Designing a nanobody against nitrous-oxide reductase

The target is nitrous-oxide reductase from Pseudomonadota, the enzyme that reduces nitrous oxide to nitrogen, and the sequence used may represent just one domain. The site spans several strands, a short helical turn and a loop. Nothing here has been assayed: all structures and all effects on binding are a model's predictions.

Target sequence: MTDKLSRRALLGWLLAAAVAPVVRHGDAAAPRVIAVRARRFVFTPDRIALKAGETVLLAMTAEDVVMGFSAPDFKVRADLPPGRTVQVPLTAGKPGSYGFLCDIFCGSGHESMGGTIEVT

Starting nanobody: EVQLVESGGGLVQAGGSLRLSCAASGSTGRIYMTRWYRQAPGKQRELVASINDYTPPYYVDSVKGRFTISRDNAENTLYLQMNSLKPEDTAVYYCWDGRFNGLFTSYWGQGTQVTVSS

The predicted pose of the binder on its target:
């Protein structure tokens, strides 16, 4: 008994997988958040370290009365009303040492309220 | 060191005018802000006015429209023009200087007396 089986050769498909450009979803990192508390008459911390070119978010909280944050070399200022956290973006430029101060008056002793931003 | 020297205080009748000056010597660092404060007898020291390069001048409400703060950067001198003076303006007036030269540092003058007679 003869059974004939014909084999069909199937045409091979070469699928070229297109390699998309490397676009990685989520590659942009959220900025580093630095908590800064302000109360009469001190910022805590009063020294903030940044890397050159880095952008951070200062999460600033006034604990007693309205105060101000001013970083003149960064051209940044913000009002700090008590009872809320204020997000202040800060972008470091060249390495160096830079000051910040309170620029809304809250009584005697305000005159020394400031700190330093170090950029390395 | 920075020294601040006030001048221009004195005795004046109500409705009169005075101009206070504050000369800074030994100037180093970047000046961030300059201010006038005053202290009346038996009172806490209060801010009167402040000036910087990045916001409008500030004045306490009791002096708005009467006092003008200004700064001569070439002479490193702070001024307070005081018009329409009242007996309530009687105080020792101090200048204040906030600057940065590696650290935020503030300086006080020794004060100048302003006396407004009725």
């Amino acid at each position: 008994m003869t059974d004939k089986l014909s084999r069909r050769a199937l045409l091979g498909w070469l699928l070229a997988a297109a390699v998309a450009p490397v676009v990685r979803h989520g590659d942009a990192a959220a900025p580093r958040v630095i908590a800064v508390r302000a109360r009469r008459f001190v910022f805590t911390p009063d020294r903030i370290a940044l890397k050159a070119g880095e952008t951070v978010l200062l999460a600033m909280t006034a604990e007693d009365v309205v105060m101000g944050f001013s970083a003149p070399d960064f051209k940044v200022r913000a009002d700090l009303p008590p009872g809320r956290t204020v997000q202040v973006p800060l972008t470091a430029g060249k390495p160096g040492s830079y000051g910040f101060l309170c620029d809304i008056f809250c009584g005697s002793g305000h005159e020394s309220m400031g700190g330093t931003i170090e950029v390395t | 060191e920075v020294q601040l020297v006030e001048s221009g205080g004195g005795l004046v009748q109500a409705g009169g005018s005075l101009r206070l000056s504050c000369a800074a010597s030994g100037s180093t660092g970047r000046i961030y802000m300059t201010r006038w404060y005053r202290q009346a007898p038996g009172k806490q020291r209060e801010l009167v006015a402040s000036i910087n390069d990045y916001t409008p001048p500030y004045y306490v409400d009791s002096v708005k429209g009467r006092f003008t703060i200004s700064r001569d950067n070439a002479e490193n001198t702070l001024y307070l023009q005081m018009n329409s003076l009242k007996p309530e303006d009687t105080a020792v007036y101090y200048c204040w200087d906030g600057r940065f030269n590696g650290l935020f540092t503030s300086y006080w003058g020794q004060g100048t007396q302003v006396t407004v007679s009725s």

Both chains are numbered sequentially, with no antibody numbering scheme. On the target, the strands contribute S70, R77, D79, S97 to L101 and G114 to T116. The turn holds P72 and D73, and the loop holds D103, I104, F105, H110 and E111. Every replacement is in the binder, and each trial is made on and compared with the working design, the best so far.

Trial 1 combines T55V, P56F and Y58M in CDR2, and is predicted to bind worse. Binder T55 only grazes target R77 beforehand, and the other two positions have no lasting contact. The variant cannot be placed reliably on the target, and those sparse contacts do not explain why. The starting design stays.

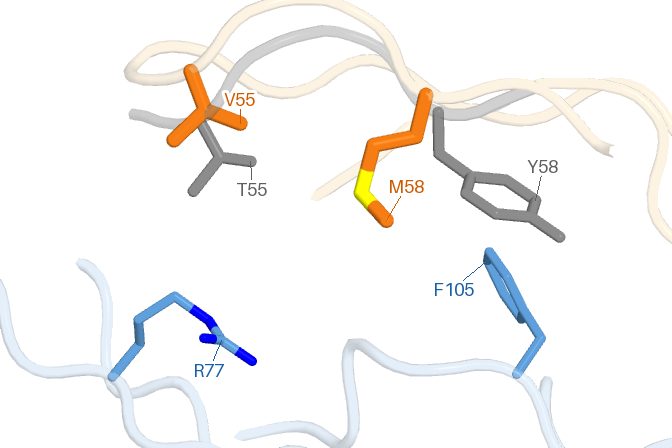
Y58M and T55V near target R77 and F105, overlaid on the earlier pose, with old side chains gray, new ones orange and target residues blue. Throughout, dashed lines are the polar contacts of just the one model drawn; the text follows the consensus of the predictions, so the two can differ.

With Y54E, F100Y and T105K, trial 2 is much less likely to bind, by the model. Binder Y54 in CDR2 had hydrogen-bonded to target S70 and rested against P72. In CDR3, binder F100 had covered target S97, Y98, G99 and T116, while T105 was free. No dependable pose emerges. Either aromatic replacement could be costly, but the trial cannot separate them.

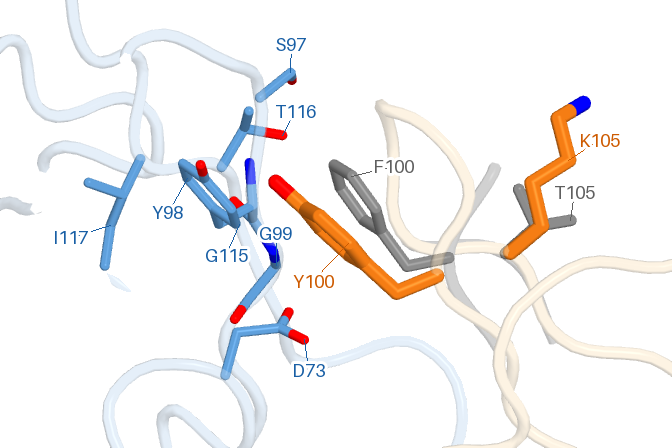
F100Y and T105K overlaid on the earlier pose, with target D73, S97 to G99 and G115 to I117.

Trial 3 makes P56F, P57I and Y58M, and the modelled interface improves. None of these positions had a steady contact. Now binder F56 lies against target R77 and D103, and M58 reaches target I104, while I57 stays clear. Binder Y54 also trades its hydrogen bond to target S70 for one to the P72 backbone. The added nonpolar contact plausibly helps, though credit belongs to the set. Since trial 1 shares P56F and Y58M, the neighbouring residues evidently matter too. This becomes the working design.

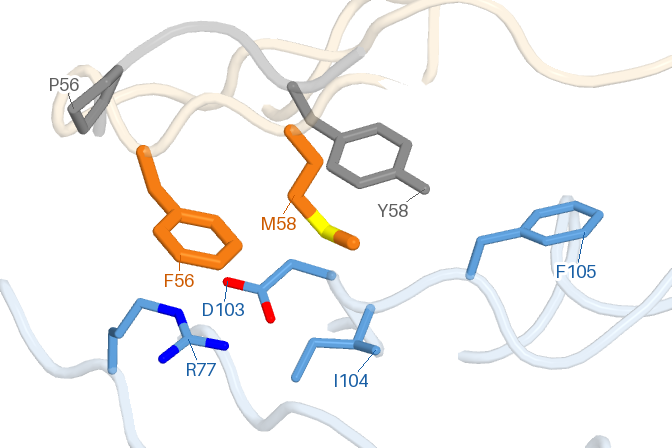
P56F and Y58M with target R77, D103, I104 and F105.

Trial 4 is W96K alone, and it is predicted to bind far worse. Binder W96, at the base of CDR3, had leaned on target E111. A lysine might be expected to pair with that glutamate, yet the model finds no convincing complex. In this background the large ring may be needed to support the interface.

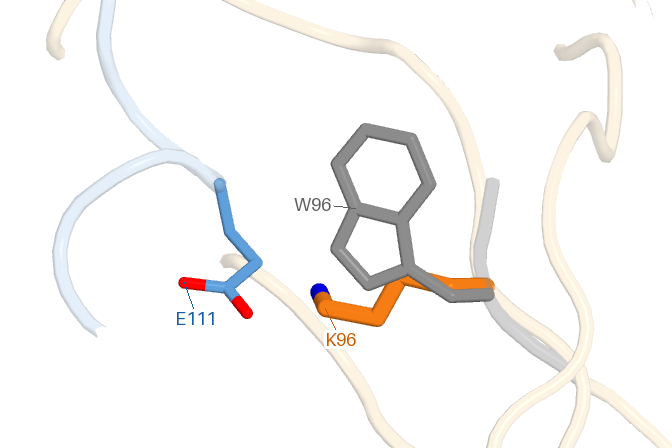
W96K beside target E111, overlaid on the earlier pose.

In trial 5, R35Y makes the modelled interface deteriorate sharply. Binder R35 in CDR1 had hydrogen-bonded to target H110. Tyrosine can also form hydrogen bonds, but this variant has no reliable placement, so the contacts cannot show what stands in its way.

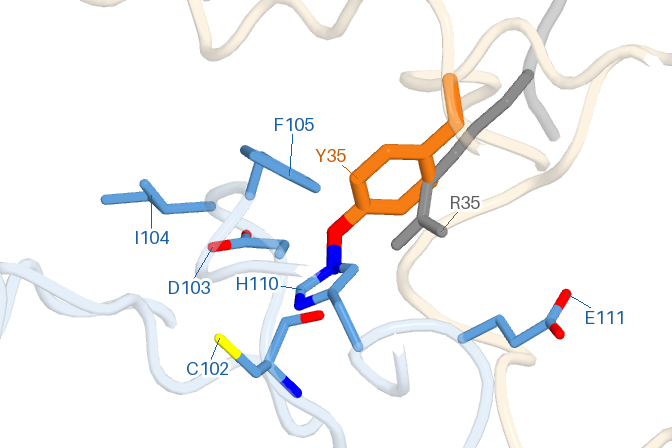
R35Y with target C102 to F105, H110 and E111.

Trial 6 brings R30L, Y32A and F104W, and is far less likely to bind, by the model. Binder R30 had formed a salt bridge with target D73. Binder Y32 had touched target P72, G99 and L101 and hydrogen-bonded to D73 and the G99 backbone. Leucine and alanine cannot supply those side-chain bonds, and binder F104, against target L101, grows bulkier at the same time. The pose becomes uncertain, with no single cause isolated.

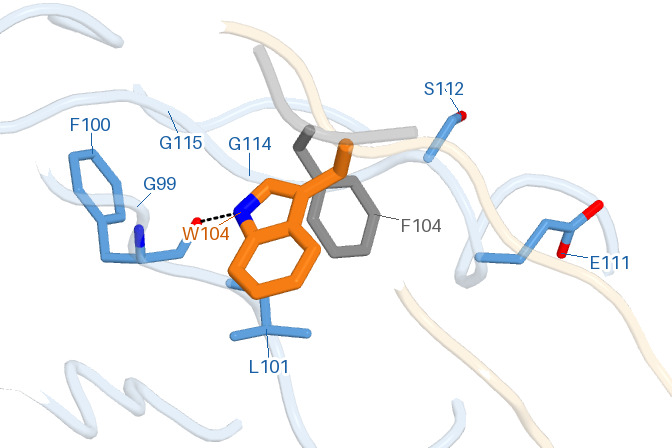
F104W with target G99 to L101, E111, S112, G114 and G115.

Y32A, F100Y and G102Q make up trial 7, which is predicted to bind much worse. Binder Y32 again loses its ring and hydroxyl, binder F100 gains a polar tip over the target strands, and binder G102, which just brushed target S97, gains a side chain. The model cannot settle on a complex. Losing the tyrosine's many interactions is a likely contributor.

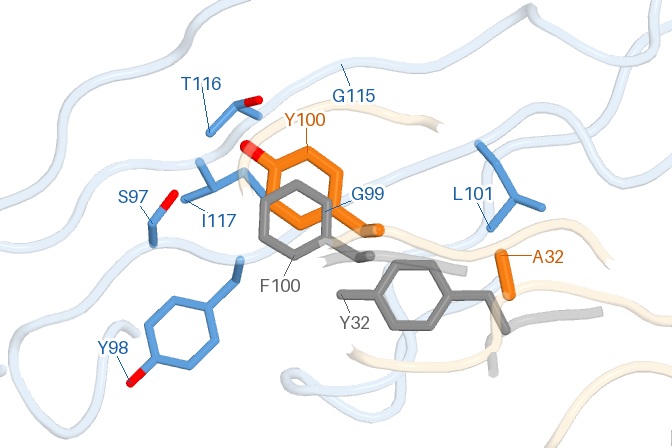
F100Y and Y32A overlaid on the earlier pose, near target S97 to G99, L101 and G115 to I117.

Trial 8 tests N52R, Y54F and G102Q, and the modelled interface deteriorates greatly. Binder N52 had hydrogen-bonded to target D103, and binder Y54 to the backbone of target P72 and K75. Phenylalanine lacks the hydroxyl, and arginine, though complementary to aspartate in charge, may be too long to stand in for asparagine. With no trustworthy pose, these remain guesses.

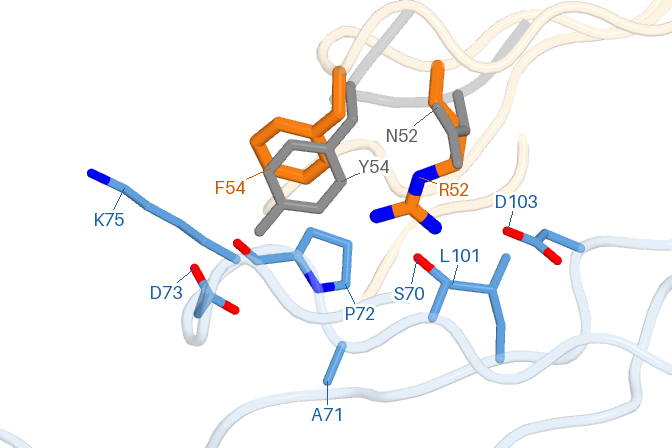
Y54F and N52R overlaid on the earlier pose, near target S70 to D73, K75, L101 and D103.

Trial 9 applies F56P, M58Y and F100Y, and is predicted to bind far worse. The first two restore starting residues, removing the side chains that met target R77, D103 and I104, and no clear pose remains. F100Y has now appeared in three heavily disfavored variants. Its hydroxyl may fit poorly against the strands, although it is never tested alone.

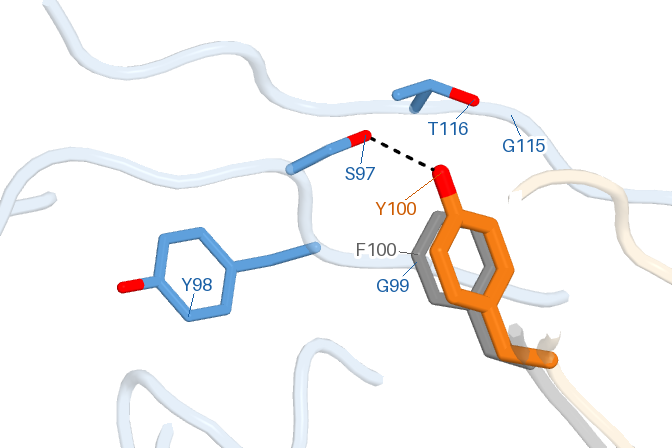
Binder F100Y with target S97 to G99, G115 and T116.

The single replacement W96L in trial 10 leaves the design much less likely to bind, by the model. Leucine keeps a nonpolar side chain where the tryptophan met target E111, but the placement is again unreliable. Hydrophobicity alone does not seem to replace the ring in this working design.

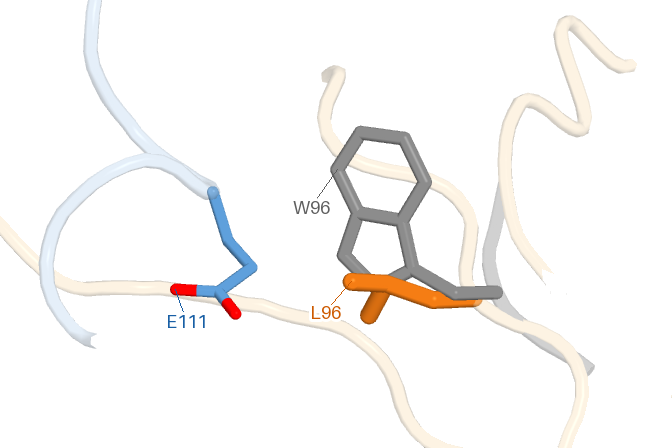
W96L beside target E111, overlaid on the earlier pose.

Trial 11 makes Y32W, and the modelled interface deteriorates markedly. The variant has no well-defined pose, so an aromatic ring is not enough here. Tyrosine probably has the size and hydroxyl position needed to fit among target P72, G99 and L101 while bonding to D73 and the G99 backbone.

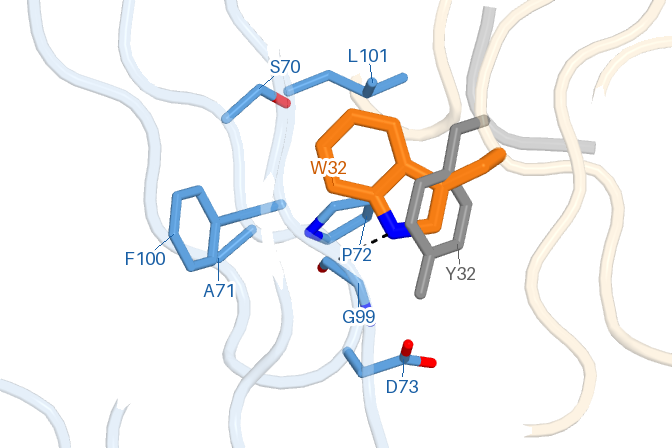
Y32W with target S70 to D73 and G99 to L101.

For trial 12, with Y32V, R35I and Y54L, the prediction is much worse binding. Three hydrogen-bonding binder residues become aliphatic, giving up their links to target D73, G99, H110, P72 and K75. The model cannot position the variant with any certainty, consistent with a site that needs polar partners as well as nonpolar cover.

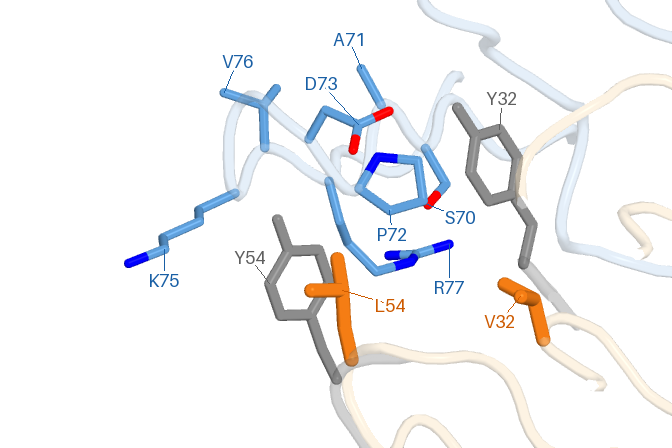
Y54L and Y32V overlaid on the earlier pose, near target S70 to D73 and K75 to R77.

Trial 13 makes G98V in CDR3, and is predicted to bind far better. The glycine had no steady contact, and the valine only skims target L101. The larger change is in binder F104, which now also lies against target G99, F100 and G114, while binder Y54 loses its hold on target P72. Valine restricts the backbone more than glycine does, so it may steady CDR3 in a shape that seats F104 more fully. It is carried into the working design.

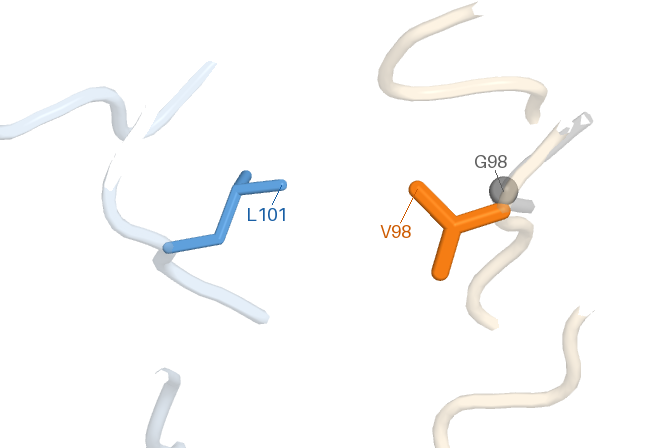
G98V beside target L101, with the old binder overlaid on the new pose.

Trial 14 returns to R35Y, and the modelled interface is about as good as before. The tyrosine keeps the hydrogen bond to target H110 and adds contact with that side chain. Elsewhere, binder R30 gains a bond to the target P72 backbone, and binder F104 loses touch with target F100. The replacement is not kept, but the contrast with trial 5 is instructive: with V98 present, the same change is tolerated.

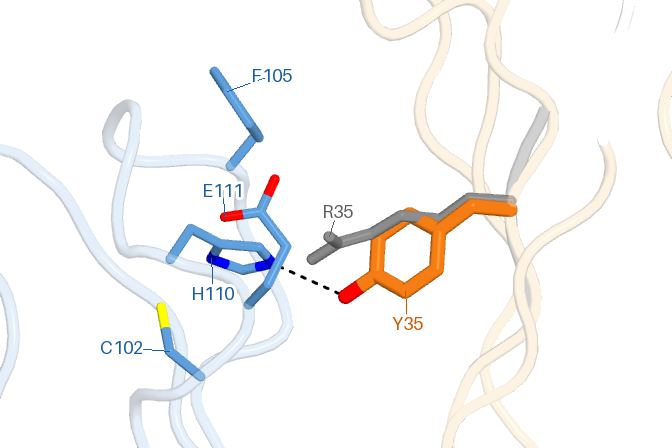
R35Y with target C102, F105, H110 and E111.

Trial 15 joins T34M, R35Y and W96K, and is more likely to bind, by the model. Binder Y35 again bonds to and rests against target H110. K96 has only a slight contact with target E111, less than the tryptophan had, and position 34 has no steady contact before or after. Since R35Y alone was neutral, the gain seems to need T34M, W96K or the combination, and the contacts do not explain it. W96K, so costly in trial 4, is accommodated in this setting. All three enter the working design.

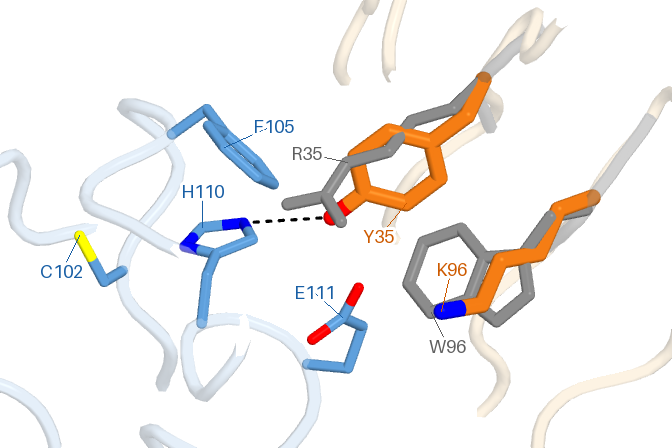
R35Y and W96K with target C102, F105, H110 and E111.

With Y32S, M33H and N52H in trial 16, the modelled interface deteriorates severely. Serine is probably too short to reproduce the bonds of binder Y32. The histidines displace binder M33, which lay against target L101 and D103, and N52, which bonded to D103. No credible pose is found, and the three effects cannot be told apart.

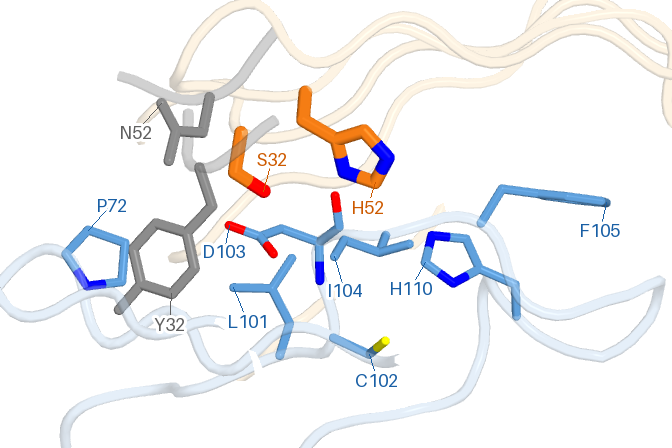
Y32S and N52H with target P72, L101 to F105 and H110.

Trial 17 is F56E, predicted to bind much worse. The phenylalanine had touched target R77, D103 and I104, whereas glutamate keeps only R77. Even a new salt bridge between binder K96 and target E111 does not compensate. The likely reasons are lost nonpolar cover and a negative charge brought near target D103, which suggests that the ring also mattered in trial 3.

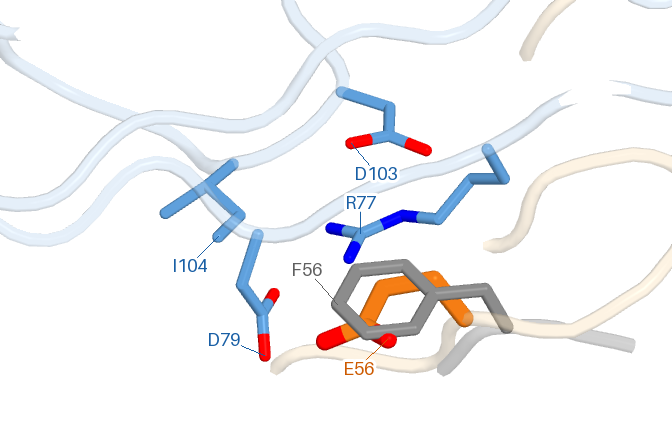
F56E with target R77, D79, D103 and I104.

Trial 18 introduces K96N, F100H and F104Y, and is far less likely to bind, by the model. Binder K96 had little contact to lose, but binder F100 and F104 together covered target S97 to L101 and G114 to T116. Both rings become more polar, and the placement turns unreliable. Burying polar groups against these strands may be the cost.

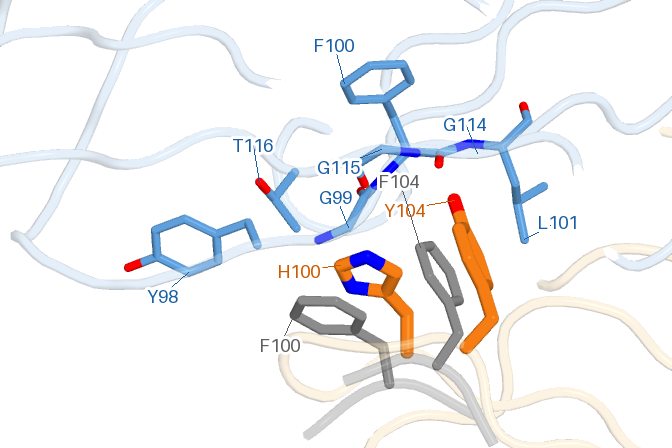
Binder F104Y and F100H overlaid on the earlier pose, with target Y98 to L101 and G114 to T116.

In trial 19, M33H, K96Y and F104T give far worse predicted binding. Binder H33 preserves the contacts with target L101 and D103, and Y96 leans on target E111. T104, however, retains only a faint touch on target G115, out of the phenylalanine's broad footprint. The hydrogen bonds from binder Y35 to target H110 and binder N52 to target D103 also disappear. F104T is the likeliest cause, though it is not isolated.

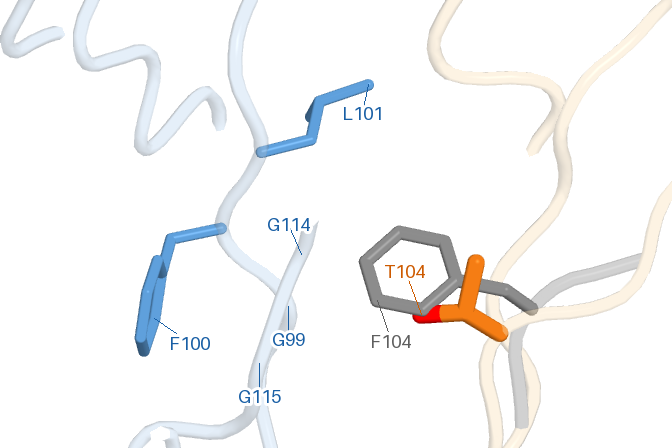
F104T with target G99 to L101, G114 and G115.

The best design overall comes from trial 15 and carries T34M, R35Y, P56F, P57I, Y58M, W96K and G98V. It is predicted to bind far better than the start, and the model is confident in its interface.

Final nanobody: EVQLVESGGGLVQAGGSLRLSCAASGSTGRIYMMYWYRQAPGKQRELVASINDYTFIMYVDSVKGRFTISRDNAENTLYLQMNSLKPEDTAVYYCKDVRFNGLFTSYWGQGTQVTVSS

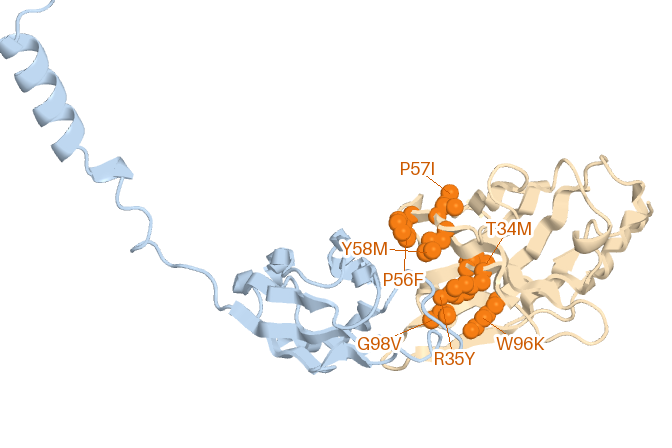
The final complex, with the target pale blue, the binder pale orange and side chains that differ from the start as orange spheres.

The predictions favor a binder that covers the target strands with nonpolar rings and makes polar bonds around them. Binder F100 and F104 provide that cover, apparently helped by valine at 98. Binder Y32 bonds to target D73 and the G99 backbone, R30 pairs with D73, and M33 rests on target L101 and D103. Toward the target loop, the favored arrangement has an aromatic residue at 56 against R77, D103 and I104, and nonpolar M58 and L47 against I104 and F105. Binder N52, Y35 and Y37 supply hydrogen bonds to target D103, H110 and E111 respectively.

The clearest changes to avoid are tryptophan at binder position 32 and glutamate at 56. Smaller residues at 32 and more polar ones at 100 or 104 are also disfavored, though only tested in combinations. Positions 35 and 96 depend on their surroundings, so a replacement rejected there can be worth trying again once CDR3 has changed.